Researcher: How does a small helical protein hold on to a surface where exposed leucines lie among charges of both signs? Covering hydrocarbon is favourable, but polar groups stripped of water need new partners. The site is on the bacterial UPF0102 protein ACD_51C00075G0001, and the design is a 77-residue minibinder.

Target sequence: MTNQGENMARDFLLSKGYEILAMNFRAGQMGEVDIVCRDGDEVVFVEVKMRSGNDFGEPEEAVGLRKLAKIRRVAEIYLSQNRLEKSLWRIDVIAIKNNEIEHITID

Starting binder: MSEIKEQLLEVYKEVKKEYGKVIEKVEKNGGEKDQLLLEMLVKLHKRLKKVIKSNKASEDDLKFFRKKIKEFVEFAS

Modeller: Every structure and effect here is computed, with nothing measured. The binder's first helix runs along a target helix and loop, while its second helix adds contacts near that loop.

Researcher: Each trial alters the binder and is compared with the parent sequence, the best design so far. Rate lysine 16 to serine with histidine 45 to arginine as a modification to binding.

Modeller: Neutral, by prediction, so the parent sequence stays. Ser16 still touches target Trp89 but loses lysine's hydrogen bond to that residue's backbone and its salt bridge to target Asp107. Arg45 trades histidine's bond to Asp107 for one to the Trp89 backbone, which may compensate.

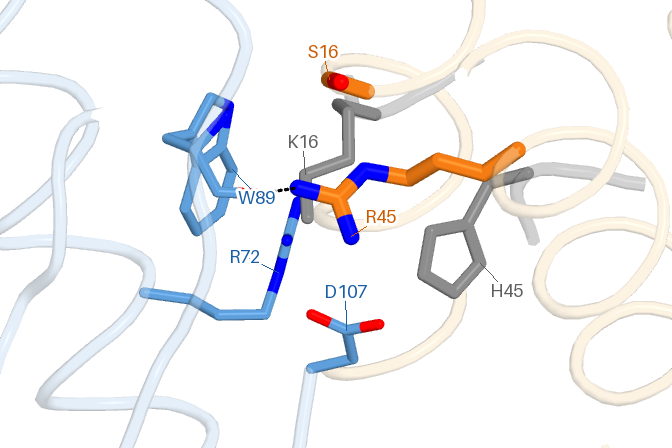
Lysine 16 to serine and histidine 45 to arginine, with old side chains gray, new ones orange, and target Arg72, Trp89 and Asp107 blue. Only one of the repeated predictions is pictured each time, with dashes for its possible hydrogen bonds; only those that persist from model to model count as bonds in the text.

Researcher: Estimate whether glutamate 10 to aspartate with tyrosine 12 to phenylalanine improves, impairs or maintains binding.

Modeller: It likely impairs predicted binding. Asp10 keeps the salt bridge to target Lys86 but loses the packing. Phe12 still meets target Leu88, yet has no hydroxyl for the target's Trp89 backbone, and binder Lys49 loses its bond there too. Those missing hydrogen bonds are a plausible cause.

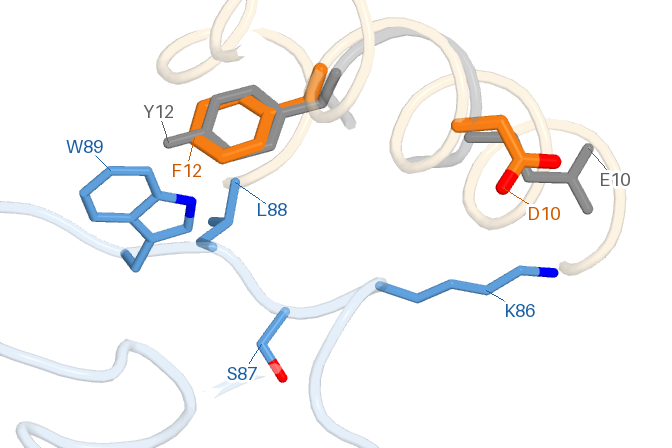
Glutamate 10 to aspartate and tyrosine 12 to phenylalanine, beside target Lys86, Leu88 and Trp89.

Researcher: How is the favourability of binding affected by lysine 13 to glutamine with glutamate 24 to isoleucine?

Modeller: It is computed to fall sharply. Gln13 only grazes target Glu85, where lysine rests, and Ile24 cannot replace glutamate's salt bridge to target Arg73. Either loss could loosen the first helix.

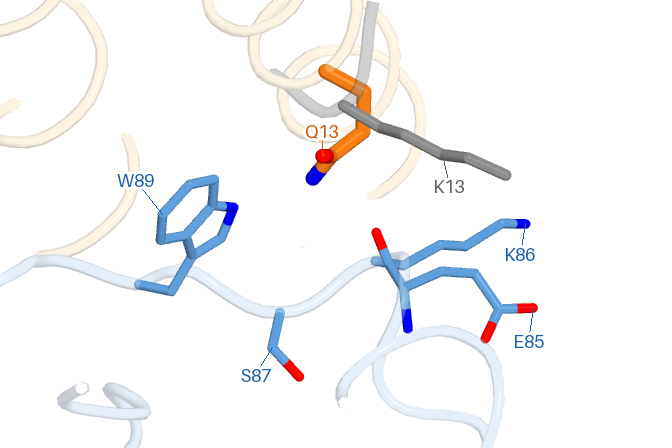
Lysine 13 to glutamine, near target Glu85, Lys86 and Ser87.

Researcher: Would lysine 13 to tyrosine with isoleucine 23 to tyrosine disrupt binding?

Modeller: Yes, modelled binding is weaker. Tyr13 gains hydrogen bonds to the target backbone from Glu85 to Ser87, and Tyr23 exchanges target Ala69 for Leu65. However, binder Leu9 loses its packing against target Lys86, and binder Glu10 its salt bridge. Accommodating the rings may cost more than they gain.

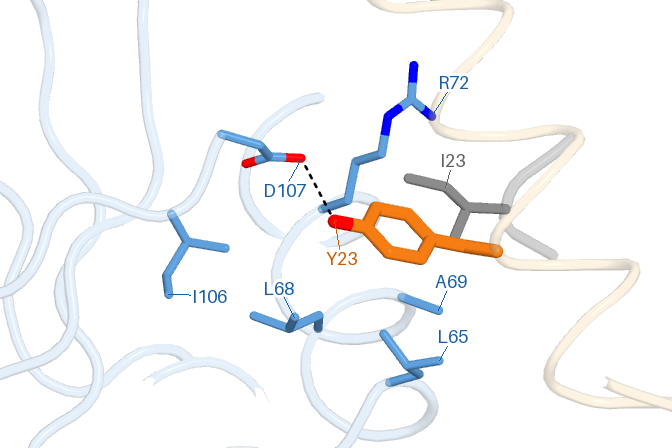
Isoleucine 23 to tyrosine, among target Leu65, Leu68, Ala69 and Arg72.

Researcher: Would tyrosine 12 to leucine with lysine 17 to methionine hurt the binder's grip?

Modeller: Yes, the predicted grip is far weaker, with no reliable placement of the binder. In the parent sequence, Lys17 hardly reaches target Glu76, whereas Tyr12 covers target Leu88 and bonds to the Trp89 backbone. Losing tyrosine seems the likelier cause.

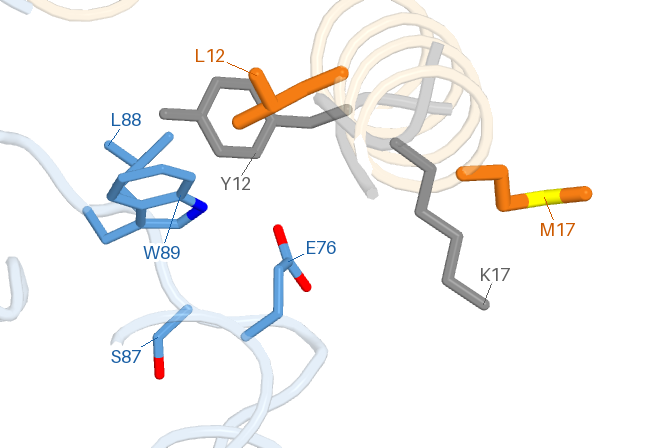
Tyrosine 12 to leucine and lysine 17 to methionine, with target Glu76, Leu88 and Trp89.

Researcher: How would glutamate 27 to valine with aspartate 60 to glutamate change the interaction?

Modeller: It is expected to strengthen it, and both substitutions enter the parent sequence. Val27 keeps the contact with target Arg66 and adds Leu65, which binder Ile23 now also reaches. Position 60, on the third helix, makes no lasting contact either way. Better burial of Leu65 may explain the gain, though neither substitution is tested alone.

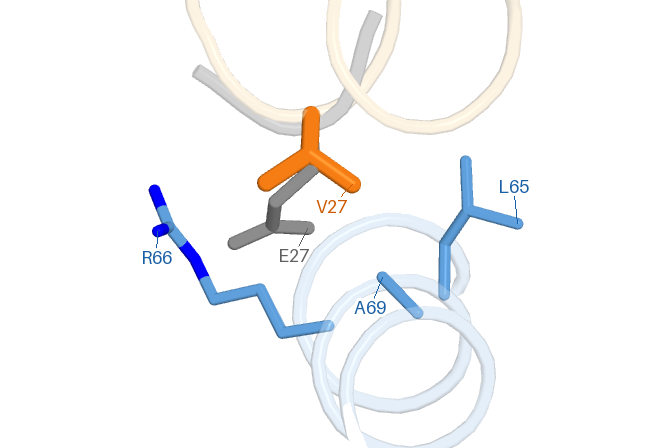
Glutamate 27 to valine, beside target Leu65, Arg66 and Ala69.

Researcher: Rate glycine 20 to leucine with isoleucine 52 to valine.

Modeller: Very harmful, by prediction, leaving the bound arrangement uncertain. Binder Gly20 just brushes target Arg72, so leucine may crowd that space. Valine is a carbon smaller than Ile52 and may cover target Leu88 less well.

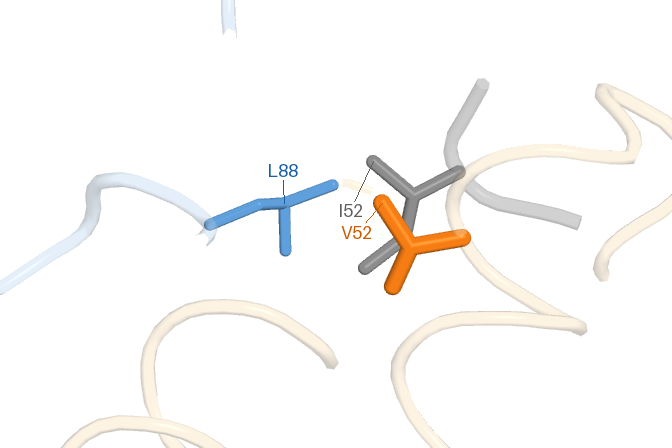
Isoleucine 52 to valine, beside target Leu88.

Researcher: Does glutamate 10 to glutamine with valine 27 to aspartate improve, impair or maintain binding?

Modeller: It greatly impairs computed binding. Neutral Gln10 loses the salt bridge to target Lys86. Asp27 still meets target Leu65 and Arg66, but binder Ile23 slips off Leu65. The pair probably removes a useful charge while placing another against hydrocarbon.

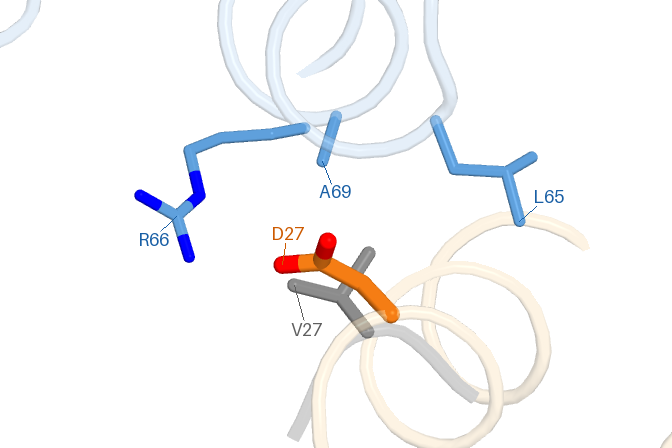
Valine 27 to aspartate, near target Leu65, Arg66 and Ala69.

Researcher: What happens to the favourability of binding with leucine 9 to alanine and glutamate 10 to isoleucine?

Modeller: It drops steeply in the prediction. Ala9 touches target Lys86 but no longer reaches Leu88, and Ile10 cannot pair with the Lys86 charge. The salt bridge to target Asp107 also passes from binder Lys16 to Lys49. A looser hold on the target loop is a likely explanation.

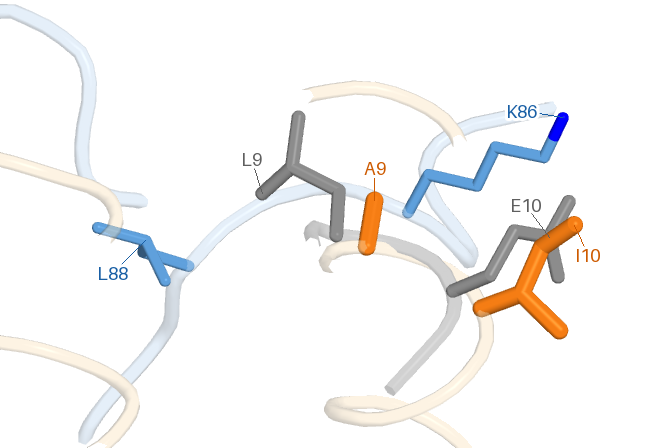
Leucine 9 to alanine and glutamate 10 to isoleucine, with target Lys86 and Leu88.

Researcher: Would tyrosine 12 to tryptophan with lysine 49 to proline disrupt binding?

Modeller: Yes, severe disruption is predicted. Trp12 still lies against target Leu88, but both positions lose their bonds to the target's Trp89 backbone. Pro49 also gives up the salt bridge to target Glu42 and, lacking a backbone amide hydrogen, may distort the second helix.

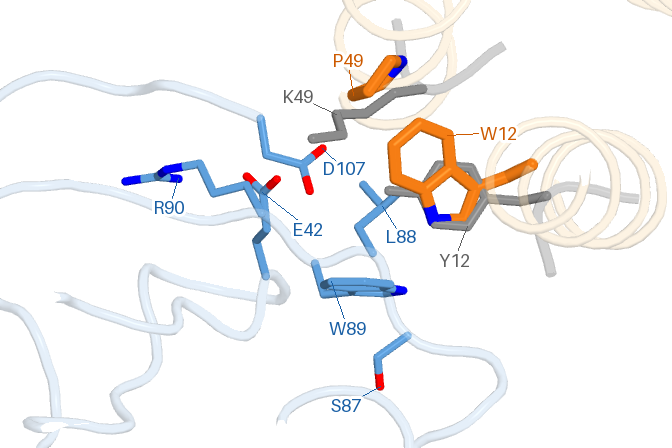
Tyrosine 12 to tryptophan and lysine 49 to proline, around target Glu42, Leu88 and Trp89.

Researcher: Would glutamate 10 to aspartate with lysine 16 to arginine hurt the grip?

Modeller: No, the modelled grip improves, and both join the parent sequence. Asp10 keeps the bridge to target Lys86. Arg16 retains lysine's contacts with target Trp89 and Asp107 without its close approach to the positive target Arg72, and binder Tyr19 gains a hydrogen bond to Asp107. Less repulsion and the added bond may both help, but the substitutions' shares cannot be separated.

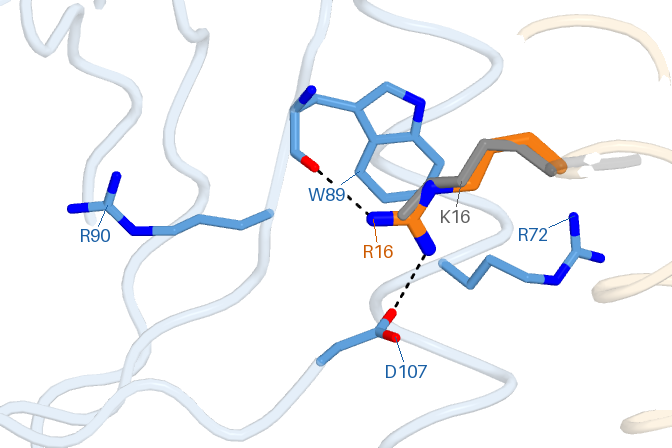
Lysine 16 to arginine, among target Arg72, Trp89 and Asp107.

Researcher: How would arginine 16 to tryptophan with isoleucine 23 to tryptophan change the interaction?

Modeller: It is predicted to weaken it greatly. Trp23 spreads beyond target Leu65 and Ala69 to Leu68, Arg72 and Ile91. Trp16 touches target Trp89 but loses the backbone bond and the Asp107 salt bridge, while binder Tyr19 bonds to the Asp107 backbone instead of its side chain. Extra packing apparently cannot replace that polar network.

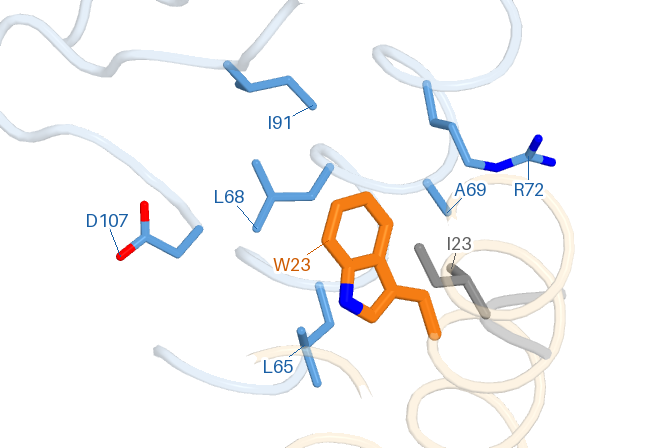
Isoleucine 23 to tryptophan, with target Leu65, Leu68, Ala69, Arg72 and Ile91.

Researcher: Rate aspartate 10 to glutamate with glycine 20 to isoleucine.

Modeller: Strongly harmful, as modelled. Glu10 keeps the bridge to target Lys86, but the binder shifts. Its Ile20 and Arg16 meet target Glu76, while its Leu9 and Lys13 leave target Leu88 and Glu85. Since earlier parent sequences accommodate Glu10, bulk at position 20 is the stronger suspect.

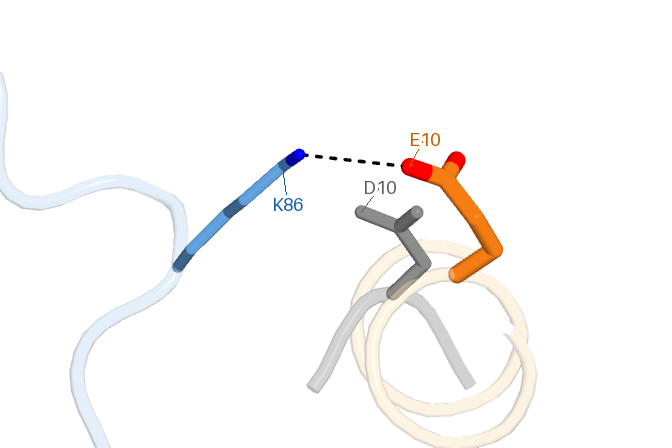
Aspartate 10 to glutamate, beside target Lys86.

Researcher: Estimate the effect on binding of tyrosine 12 to methionine with glutamate 24 to asparagine.

Modeller: Predicted binding is badly impaired, and no dependable complex emerges. Methionine lacks the hydroxyl that Tyr12 offers the target's Trp89 backbone, and asparagine lacks the charge that Glu24 pairs with target Arg72 and Arg73. The helix may thus lose anchors at separate points.

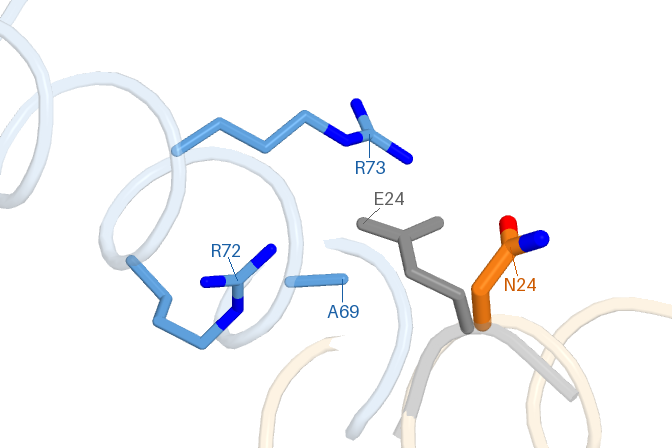
Glutamate 24 to asparagine, overlaid on the parent sequence's pose, near target Ala69, Arg72 and Arg73.

Researcher: How does arginine 16 to glutamate with glutamate 24 to isoleucine affect the favourability of binding?

Modeller: It is computed to go far down, with the binder's position unresolved. Glu16 would face target Asp107 with a like charge where arginine makes a salt bridge, and Ile24 would forfeit the bridges to target Arg72 and Arg73. Lost charge complementarity is the probable reason.

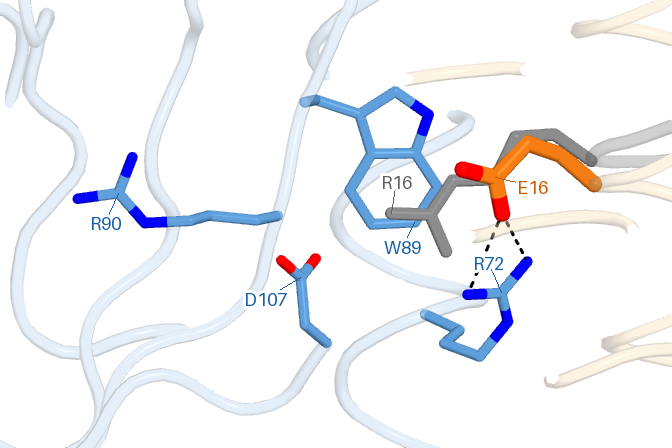
Arginine 16 to glutamate, with target Arg72, Trp89 and Asp107.

Researcher: Would tyrosine 12 to phenylalanine with lysine 49 to isoleucine disrupt binding?

Modeller: Yes, heavily, and the prediction gives no trustworthy arrangement. Both new side chains could in principle cover target Leu88, but neither can donate a hydrogen bond to the Trp89 backbone, and isoleucine cannot pair with target Glu42. Hydrophobic contact alone seems insufficient here.

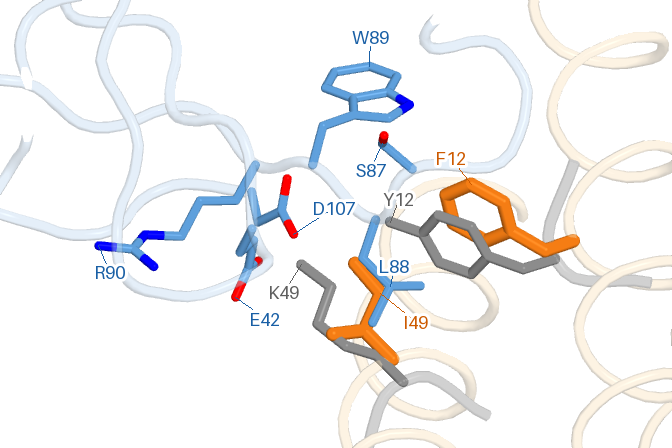
Tyrosine 12 to phenylalanine and lysine 49 to isoleucine, near target Glu42, Leu88 and Trp89.

Researcher: Would isoleucine 23 to methionine with glutamate 24 to aspartate hurt the grip?

Modeller: No, binding is expected to hold about steady, and the parent sequence stays. Flexible Met23 adds target Leu68 and Arg72 to isoleucine's contacts. Shorter Asp24 keeps the salt bridge to target Arg73 but loses the one to Arg72. The effects may cancel, or both may be small.

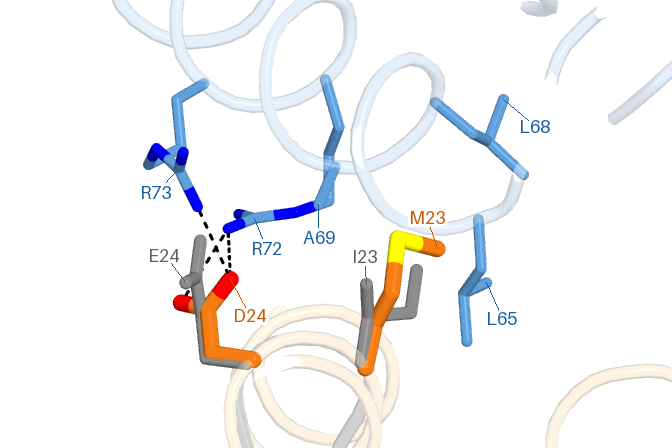
Isoleucine 23 to methionine and glutamate 24 to aspartate, beside target Leu65, Leu68, Arg72 and Arg73.

Researcher: How would aspartate 10 to glutamate with lysine 49 to alanine change the interaction?

Modeller: It would greatly weaken the predicted interaction. Ala49 scarcely reaches target Leu88 and loses lysine's links to target Glu42 and the Trp89 backbone. The binder shifts, leaving its Glu10 without a steady partner and drawing its Arg16 toward target Glu76. Losing lysine plausibly releases an anchor, although Glu10 accompanies the earlier shift too and may contribute.

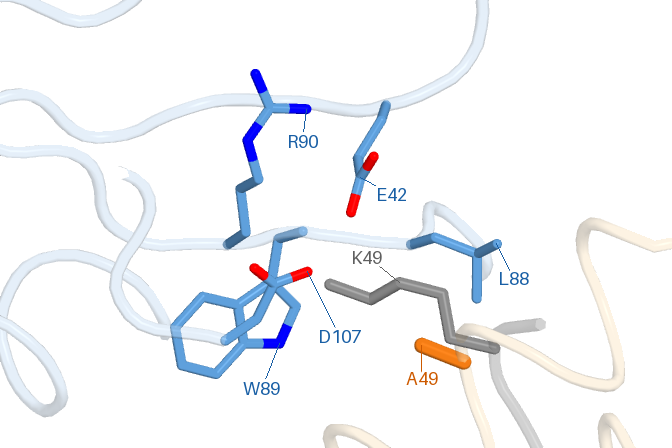
Lysine 49 to alanine, with target Glu42, Leu88 and Trp89.

Researcher: Which design is best overall?

Modeller: The one carrying glutamate 10 to aspartate, lysine 16 to arginine, glutamate 27 to valine and aspartate 60 to glutamate. It is predicted to bind better than the start, with a confidently modelled interface.

Final binder: MSEIKEQLLDVYKEVRKEYGKVIEKVVKNGGEKDQLLLEMLVKLHKRLKKVIKSNKASEEDLKFFRKKIKEFVEFAS

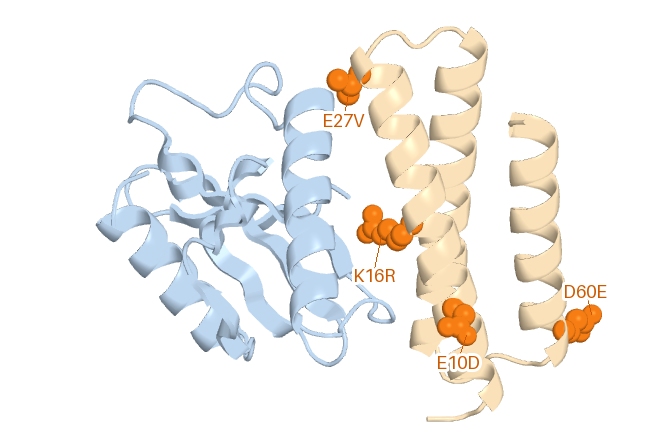
The whole final complex, with the target pale blue, the binder pale orange and side chains that differ from the start as orange spheres.

Researcher: What does this target want from a binder?

Modeller: Because substitutions come in pairs, each position's role is an inference. The predictions favour covering target Leu88 with binder Leu9, Tyr12, Lys49 and Ile52, while binder Tyr12, Arg16 and Lys49 donate hydrogen bonds to the target's Trp89 backbone. Around that centre they favour matched charges: acids at binder positions 10 and 24 for target Lys86 and Arg73, and bases at binder positions 16 and 49 for target Asp107 and Glu42. Near target Leu65 they favour moderate hydrophobic side chains, with valine at binder position 27 and isoleucine or methionine at 23.

They disfavour binders that replace Tyr12, add bulk at Gly20, put aromatic rings at position 23, or trade the paired charges for hydrocarbon.